# Designing a minibinder against bacterial tRNA uridine(34) hydroxylase

This site on bacterial tRNA uridine(34) hydroxylase poses a mixed chemical problem: exposed aromatic and aliphatic side chains lie among acidic and basic ones. A binder has to cover the greasy parts while leaving nearby polar groups a partner or access to water. All structures and binding effects here are computed, not measured, and may be mistaken.

Target sequence: MSQSVLNIAAYRFTPLSDLPLWKERFLMRTRELDLRGTILVAHEGINLFLAGTEQAVNDFVTWLREIEPFAEIEVKYSWSDTVPFKRMKIKIKNEIIRMNHPSVHPFEGRAPSVDSHTALRWIRQGQDDEGRPVMLLDTRNEFEIEAGTFKGAQHWHLDRFTQFPEAVHDHYDEIRDKTVISFCTGGIRCEKAALYMNEVGLDHVYQLEGGILKYFEETGGAEFEGTCFVFDERETLDPGLHPKPIVAHEESETGVDKADKADKT

Starting 83-residue binder: MSVEGAKRYAQRLLYLLLGKPENMTFNEIEDLFGSEDEDAVKEILKEVAEQTGYSVDFLMELYKALKENKSDEEIYKIFKKYQ

This is the structural model for those sequences.
């Protein structure tokens, strides 16, 4: 097969102590398996992106799930022709997804979630199963949304995810009587966003399980328009999960001077 | 490009450049905008500049403008300065 590299993305909110020890354990195991990518480690959990041979990646996932805090970690898989990372990085962080709101702890209890098929049904009905109006809330940054979002989704023009708590207060009256399905690319932002909305008194808030990418996998992108922005060499993915790069076109539109790295004439 | 949307365009460009050459995750890129260590940021942007051909001064100005939440008009002027 031309696609011999297996890629994974996964996160797990779980309380961790002795972060340098976790960093050392992950470094040893990923070196042993010749994996490349990034693992973020914080007191609130892990967030990882790894690539290697199918055998090495599967061995890592098996090993990871033998460790009790990570036994039920959800893993997203994809394939590539080459390893899309230059090196193996393991970094200790304050948060595995930055929102800067320290009272929100997803490891103490997740916000309710809906799966892709329930979300699709509610989108088409315009209401949940109890008759409450449904609102789709895109929690991603403004520049991501330009590539695509769900038909009729609302968004609050975030420049950074740390602005989300303030945006909830600014839009509180618009959402308090609705059932909200909050979503992002892979789900990790909504783990915190939905909990924050619940904390401030919004009782009918859900997160889309697995985010847009899981939704594409399960539904083919029904009711979604455009592409989903991703933070790697693929740039955006269409509903079939095929790369749709954009950077080369955008660079030609700016006219900004760049150094010529190669002149062989 | 136009003045309207210059901030979103700048964010998209910088986030994609950081993701490609340095394999930075979304959280890591967001952390750059909360960082107090500008020297560490500059070293990252030097590597991006070397790989992409952009000047480090352009990338640093763009980063600072986004971190400071500058307007579309102010960010547009950065693009014009380096044309």

Each variant is compared with the reference, the best design so far.

## Helices 1 and 2

Binder N27, in helix 2, rests against target L40, I96 and I97 and hydrogen bonds to the backbone of E95 and R98. With N27L, predicted binding is reduced. Leucine keeps the nonpolar contacts but cannot make those hydrogen bonds, which probably matter more than extra grease.

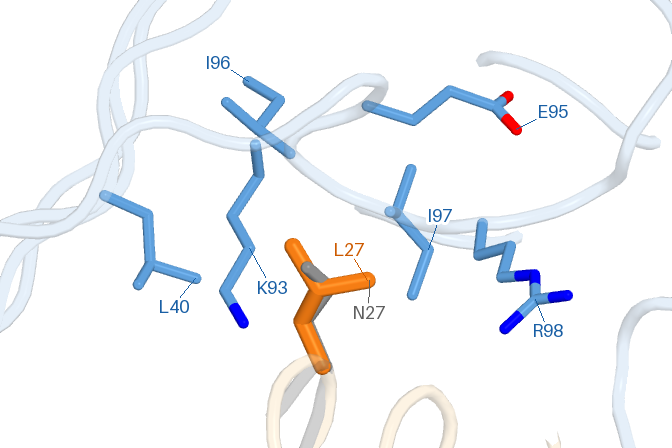
N27L near target L40, E95, I96, I97 and R98, with the old side chain gray, the new one orange and target residues blue. In every panel, a dashed line is a polar contact in that particular model; the text counts only contacts that most of the models share.

Y15Q replaces a helix 1 tyrosine lying against target F143 and F231. Predicted affinity falls sharply. No reliable bound arrangement emerges, suggesting that this aromatic patch needs a ring that glutamine cannot supply.

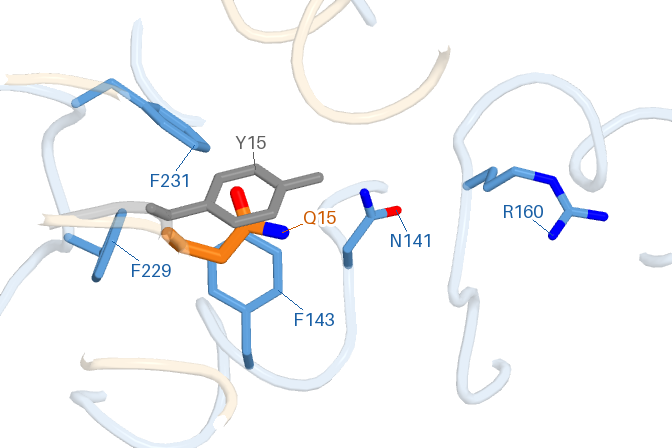
Y15Q near target F143, F229 and F231.

Also in helix 1, K7I+L13R changes a lysine paired with target D159 and a leucine that only grazes E251. This variant is predicted to bind much worse, and its placement is uncertain. Removing the salt bridge or putting charge where leucine may support the fold could each be responsible.

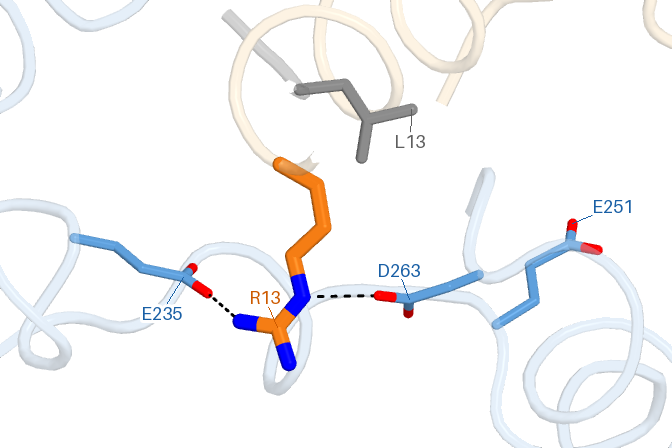
L13R near target E235 and E251.

## The turn between the helices and its neighbors

E22Q neutralizes a glutamate at the end of helix 1 that forms a salt bridge with target R87 and a backbone hydrogen bond to K89. Predicted binding is improved, and this becomes the reference. Glutamine only brushes those residues, while binder K20 gains contact with target D232. The contacts do not readily explain the gain.

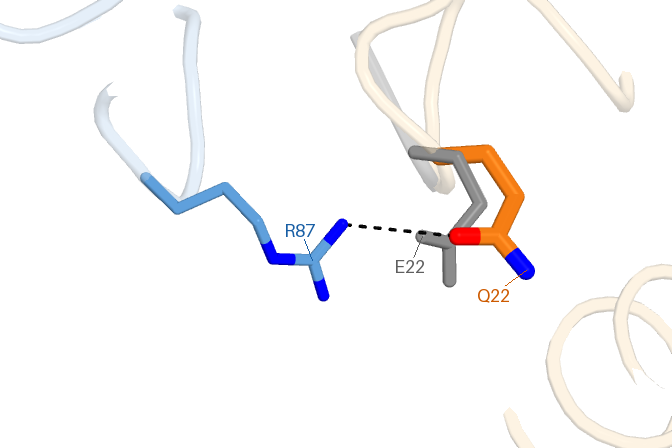
E22Q beside target R87.

In Y9L+N23M, the helix 1 tyrosine touches target E250 and T254, and the loop asparagine touches F85 and hydrogen bonds with T38, R87 and K89. Predicted affinity falls. Leucine loses tyrosine's bond to the E250 backbone, and methionine keeps only the backbone bond to K89. Either loss of polar contact could be the cause.

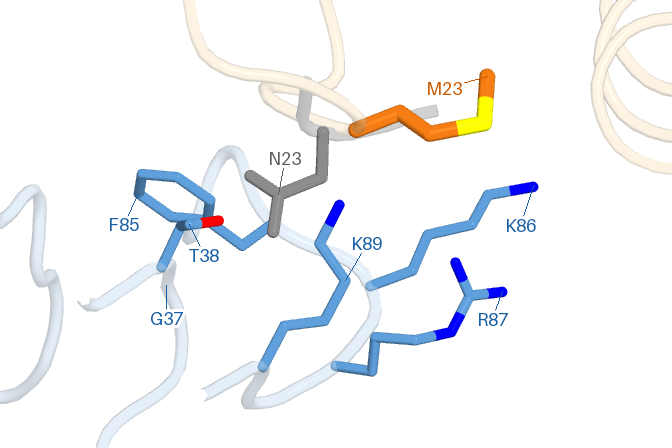
N23M near target T38, F85, R87 and K89.

Q11Y+F26V alters a helix 1 glutamine contacting target F143 and D159, and a helix 2 phenylalanine nestled among I97, N141, F161, R189 and F231. The pair is predicted to bind worse. Tyrosine gains a hydrogen bond to target R160, but valine reaches only F231. An underfilled pocket is a plausible cause, though it is not isolated.

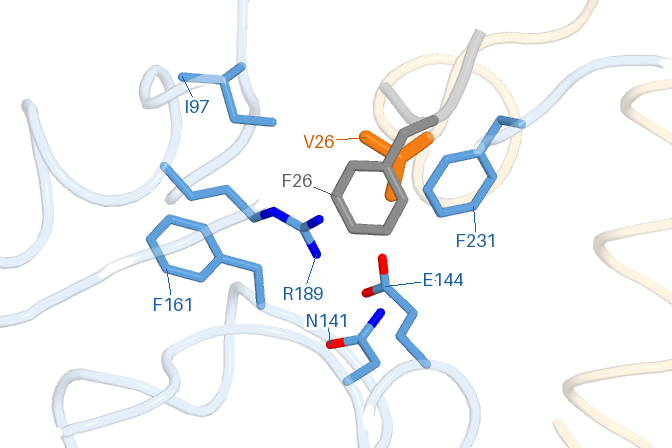
F26V among target I97, N141, F161, R189 and F231.

## The faces of the two helices

Binder E30, in helix 2, leans on target R160 and hydrogen bonds to N141 and the F161 backbone. E30D shortens it by a methylene, and predicted binding is greatly reduced. Aspartate loses N141, and binder residues 27, 28 and 31 also shed contacts. Since charge is conserved, reach seems to be the issue.

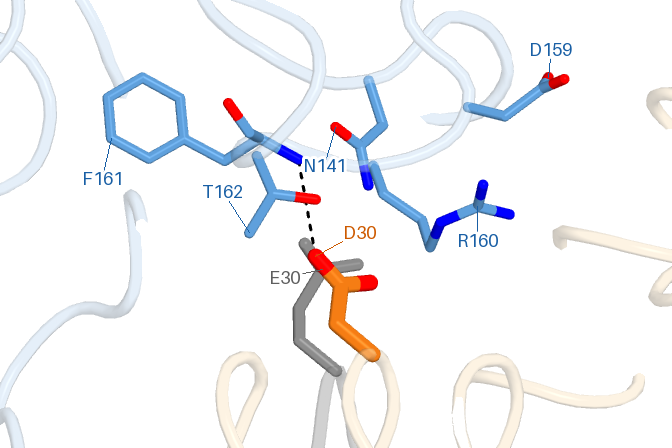
E30D near target N141, R160 and F161.

L16Y enlarges a helix 1 leucine that sits against target F229, E235 and V247. Predicted affinity drops. Tyrosine hydrogen bonds to E235 but loses F229, so the new polar contact apparently does not repay the poorer nonpolar fit.

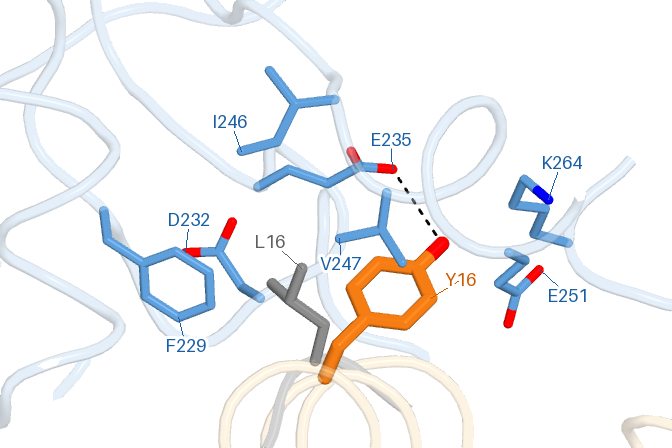
L16Y near target F229, E235 and V247.

Q11N+G53K shortens the glutamine contacting target F143 and D159, and replaces a loop glycine that skims the target around K258. The variant is predicted to bind better and becomes the reference. Asparagine keeps F143 and hydrogen bonds to R160, binder R8 gains a salt bridge with target E142, and the lysine has no persistent partner. This hints at position 11, but neither substitution is tested alone.

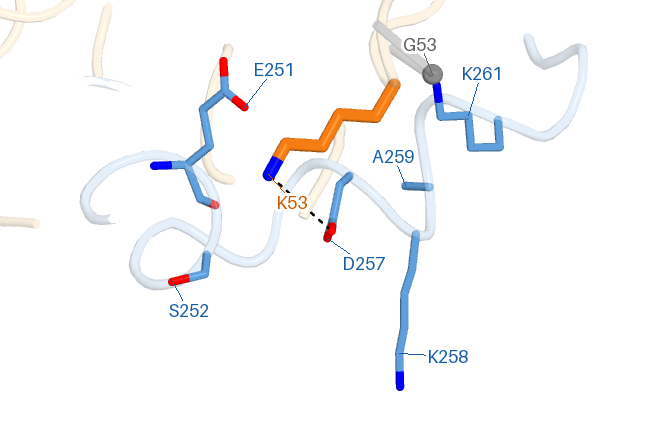
G53K near target D257, K258 and A259.

## The basic patch and the interface edges

P21E+E28D changes a helix 1 proline whose backbone bonds to target R87, and a helix 2 glutamate that touches L40 and pairs with K89 and K91. Predicted affinity rises, so both are carried forward. Binder E21 forms a salt bridge with target K86, while D28 pairs with K91 and K93. Better charge matching is a likely reason, with the credit undivided.

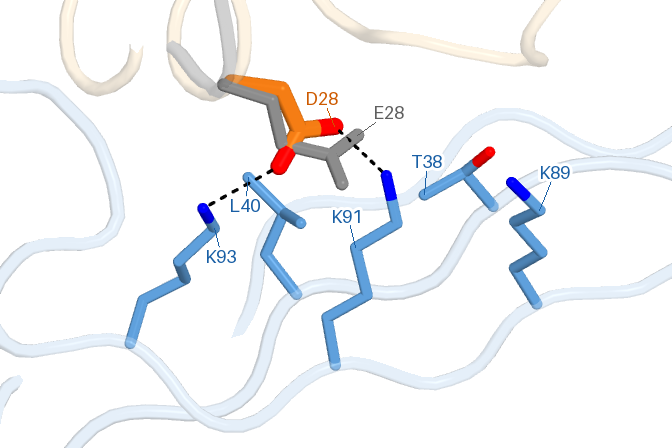
E28D near target L40, K89, K91 and K93.

Binder N23 now hydrogen bonds with target G37, T38, K86 and R87, and F33 in helix 2 lies against R160. For N23H+F33H, predicted binding is reduced. H33 retains its contact, but H23 loses the bonds to G37, R87 and the T38 side chain. Histidine may fit this backbone-lined niche less well, although position 33 could contribute.

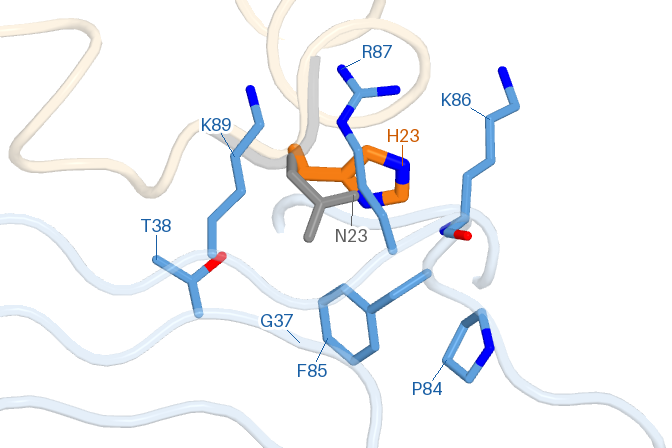
N23H near target G37, T38, K86 and R87.

Y54F removes the hydroxyl from a loop tyrosine touching target V256. Predicted binding is essentially unchanged, and the reference keeps tyrosine. Phenylalanine makes the same contact, so the hydroxyl appears dispensable.

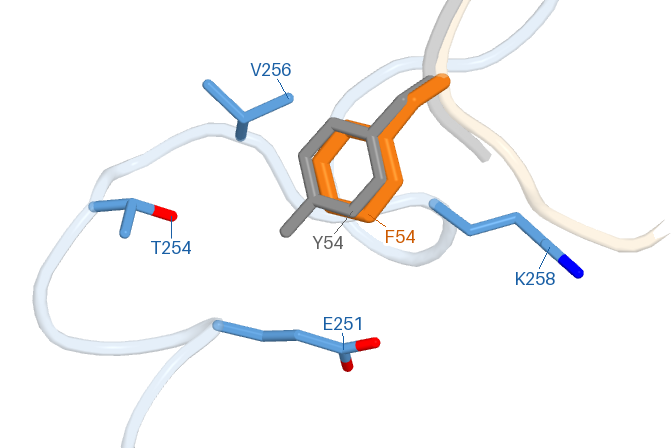
Y54F beside target V256.

M24Q+E30D combines a change to a loop methionine that lightly contacts target K91 and F231 with shortening of the glutamate bonded to N141 and F161. Predicted affinity falls steeply. Glutamine stays peripheral, while aspartate retains only a backbone bond to target R98. Given its effect alone, E30D is the likelier cause.

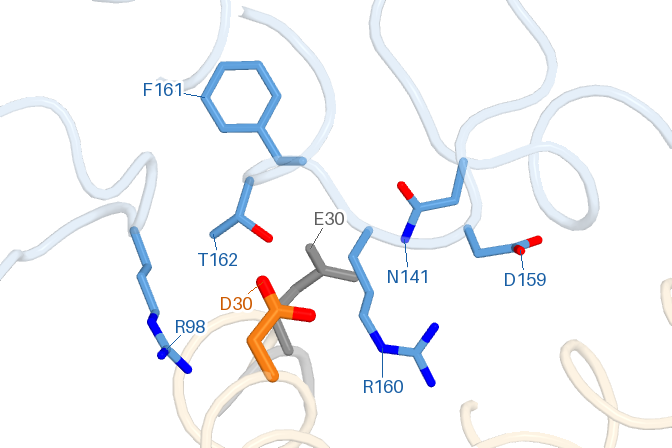
E30D near target R98, N141, R160 and F161.

Q22Y+N23W puts aromatics in place of a glutamine whose backbone bonds to target K89 and the asparagine bonded to G37, T38, K86 and R87. The result is predicted to bind worse. Tyrosine preserves the K89 bond, while tryptophan keeps surface contact but hydrogen bonds only through its backbone, to T38. Bulk seems a poor replacement for the small amide, though position 23 is never changed alone.

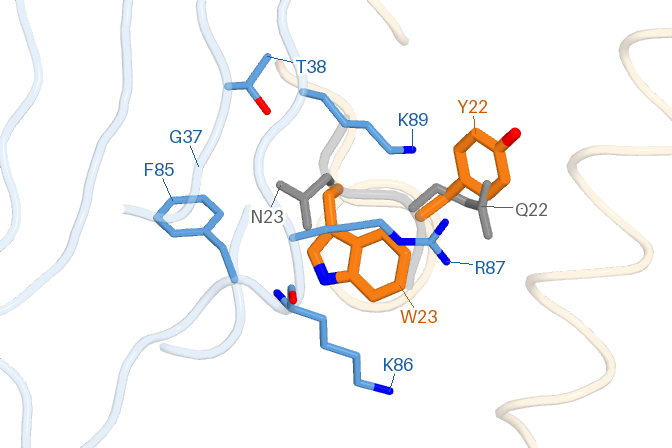
Q22Y+N23W near target T38, F85, K86, R87 and K89.

K7R+E30D swaps the lysine paired with target D159 and shortens the glutamate that spans R98, N141, R160 and F161. Predicted binding is strongly reduced. Arginine maintains the salt bridge, whereas aspartate hardly reaches the target, again pointing to side-chain length at position 30.

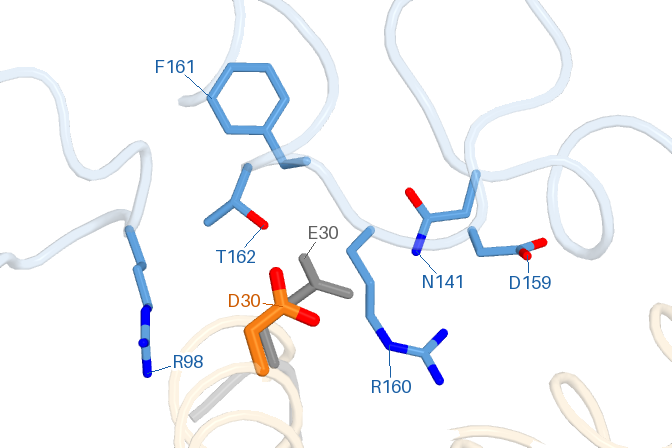
E30D near target R98, N141, R160 and F161.

## The whole interface

The best design carries Q11N+P21E+E22Q+E28D+G53K. It is predicted to bind far better than the start, with a confidently modelled interface.

Final sequence: MSVEGAKRYANRLLYLLLGKEQNMTFNDIEDLFGSEDEDAVKEILKEVAEQTKYSVDFLMELYKALKENKSDEEIYKIFKKYQ

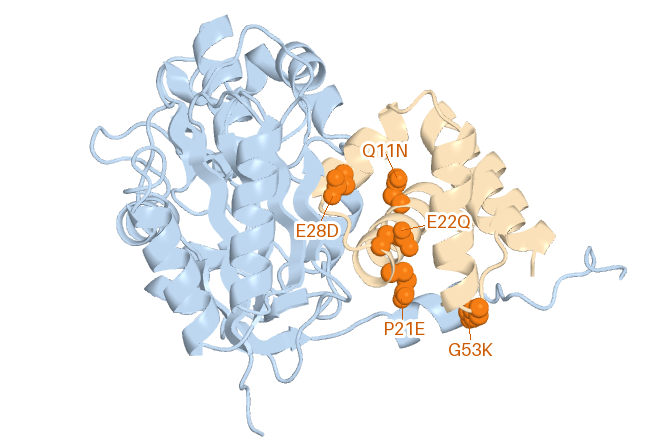
The final complex, with the target pale blue, the binder pale orange and side chains that differ from the start as orange spheres.

The predictions favor an aromatic at binder position 15 against target F143 and F231, leucine at 16 against F229 and, less certainly, a large ring at 26. They favor asparagine at 27, and probably at 23, to bond with target backbone, and glutamate at 30 to reach N141.

Around this core, the best model pairs binder K7, R8, R12 and K20 with target acids, and binder E21, D28 and D31 with target bases. Yet glutamine is favored over glutamate at 22, so a salt bridge is no guarantee of benefit. Position 54 accepts either ring tested. The predictions argue against shortening E30, removing the ring at 15, putting tyrosine at 16, or trading backbone-binding asparagines for greasier or bulkier side chains.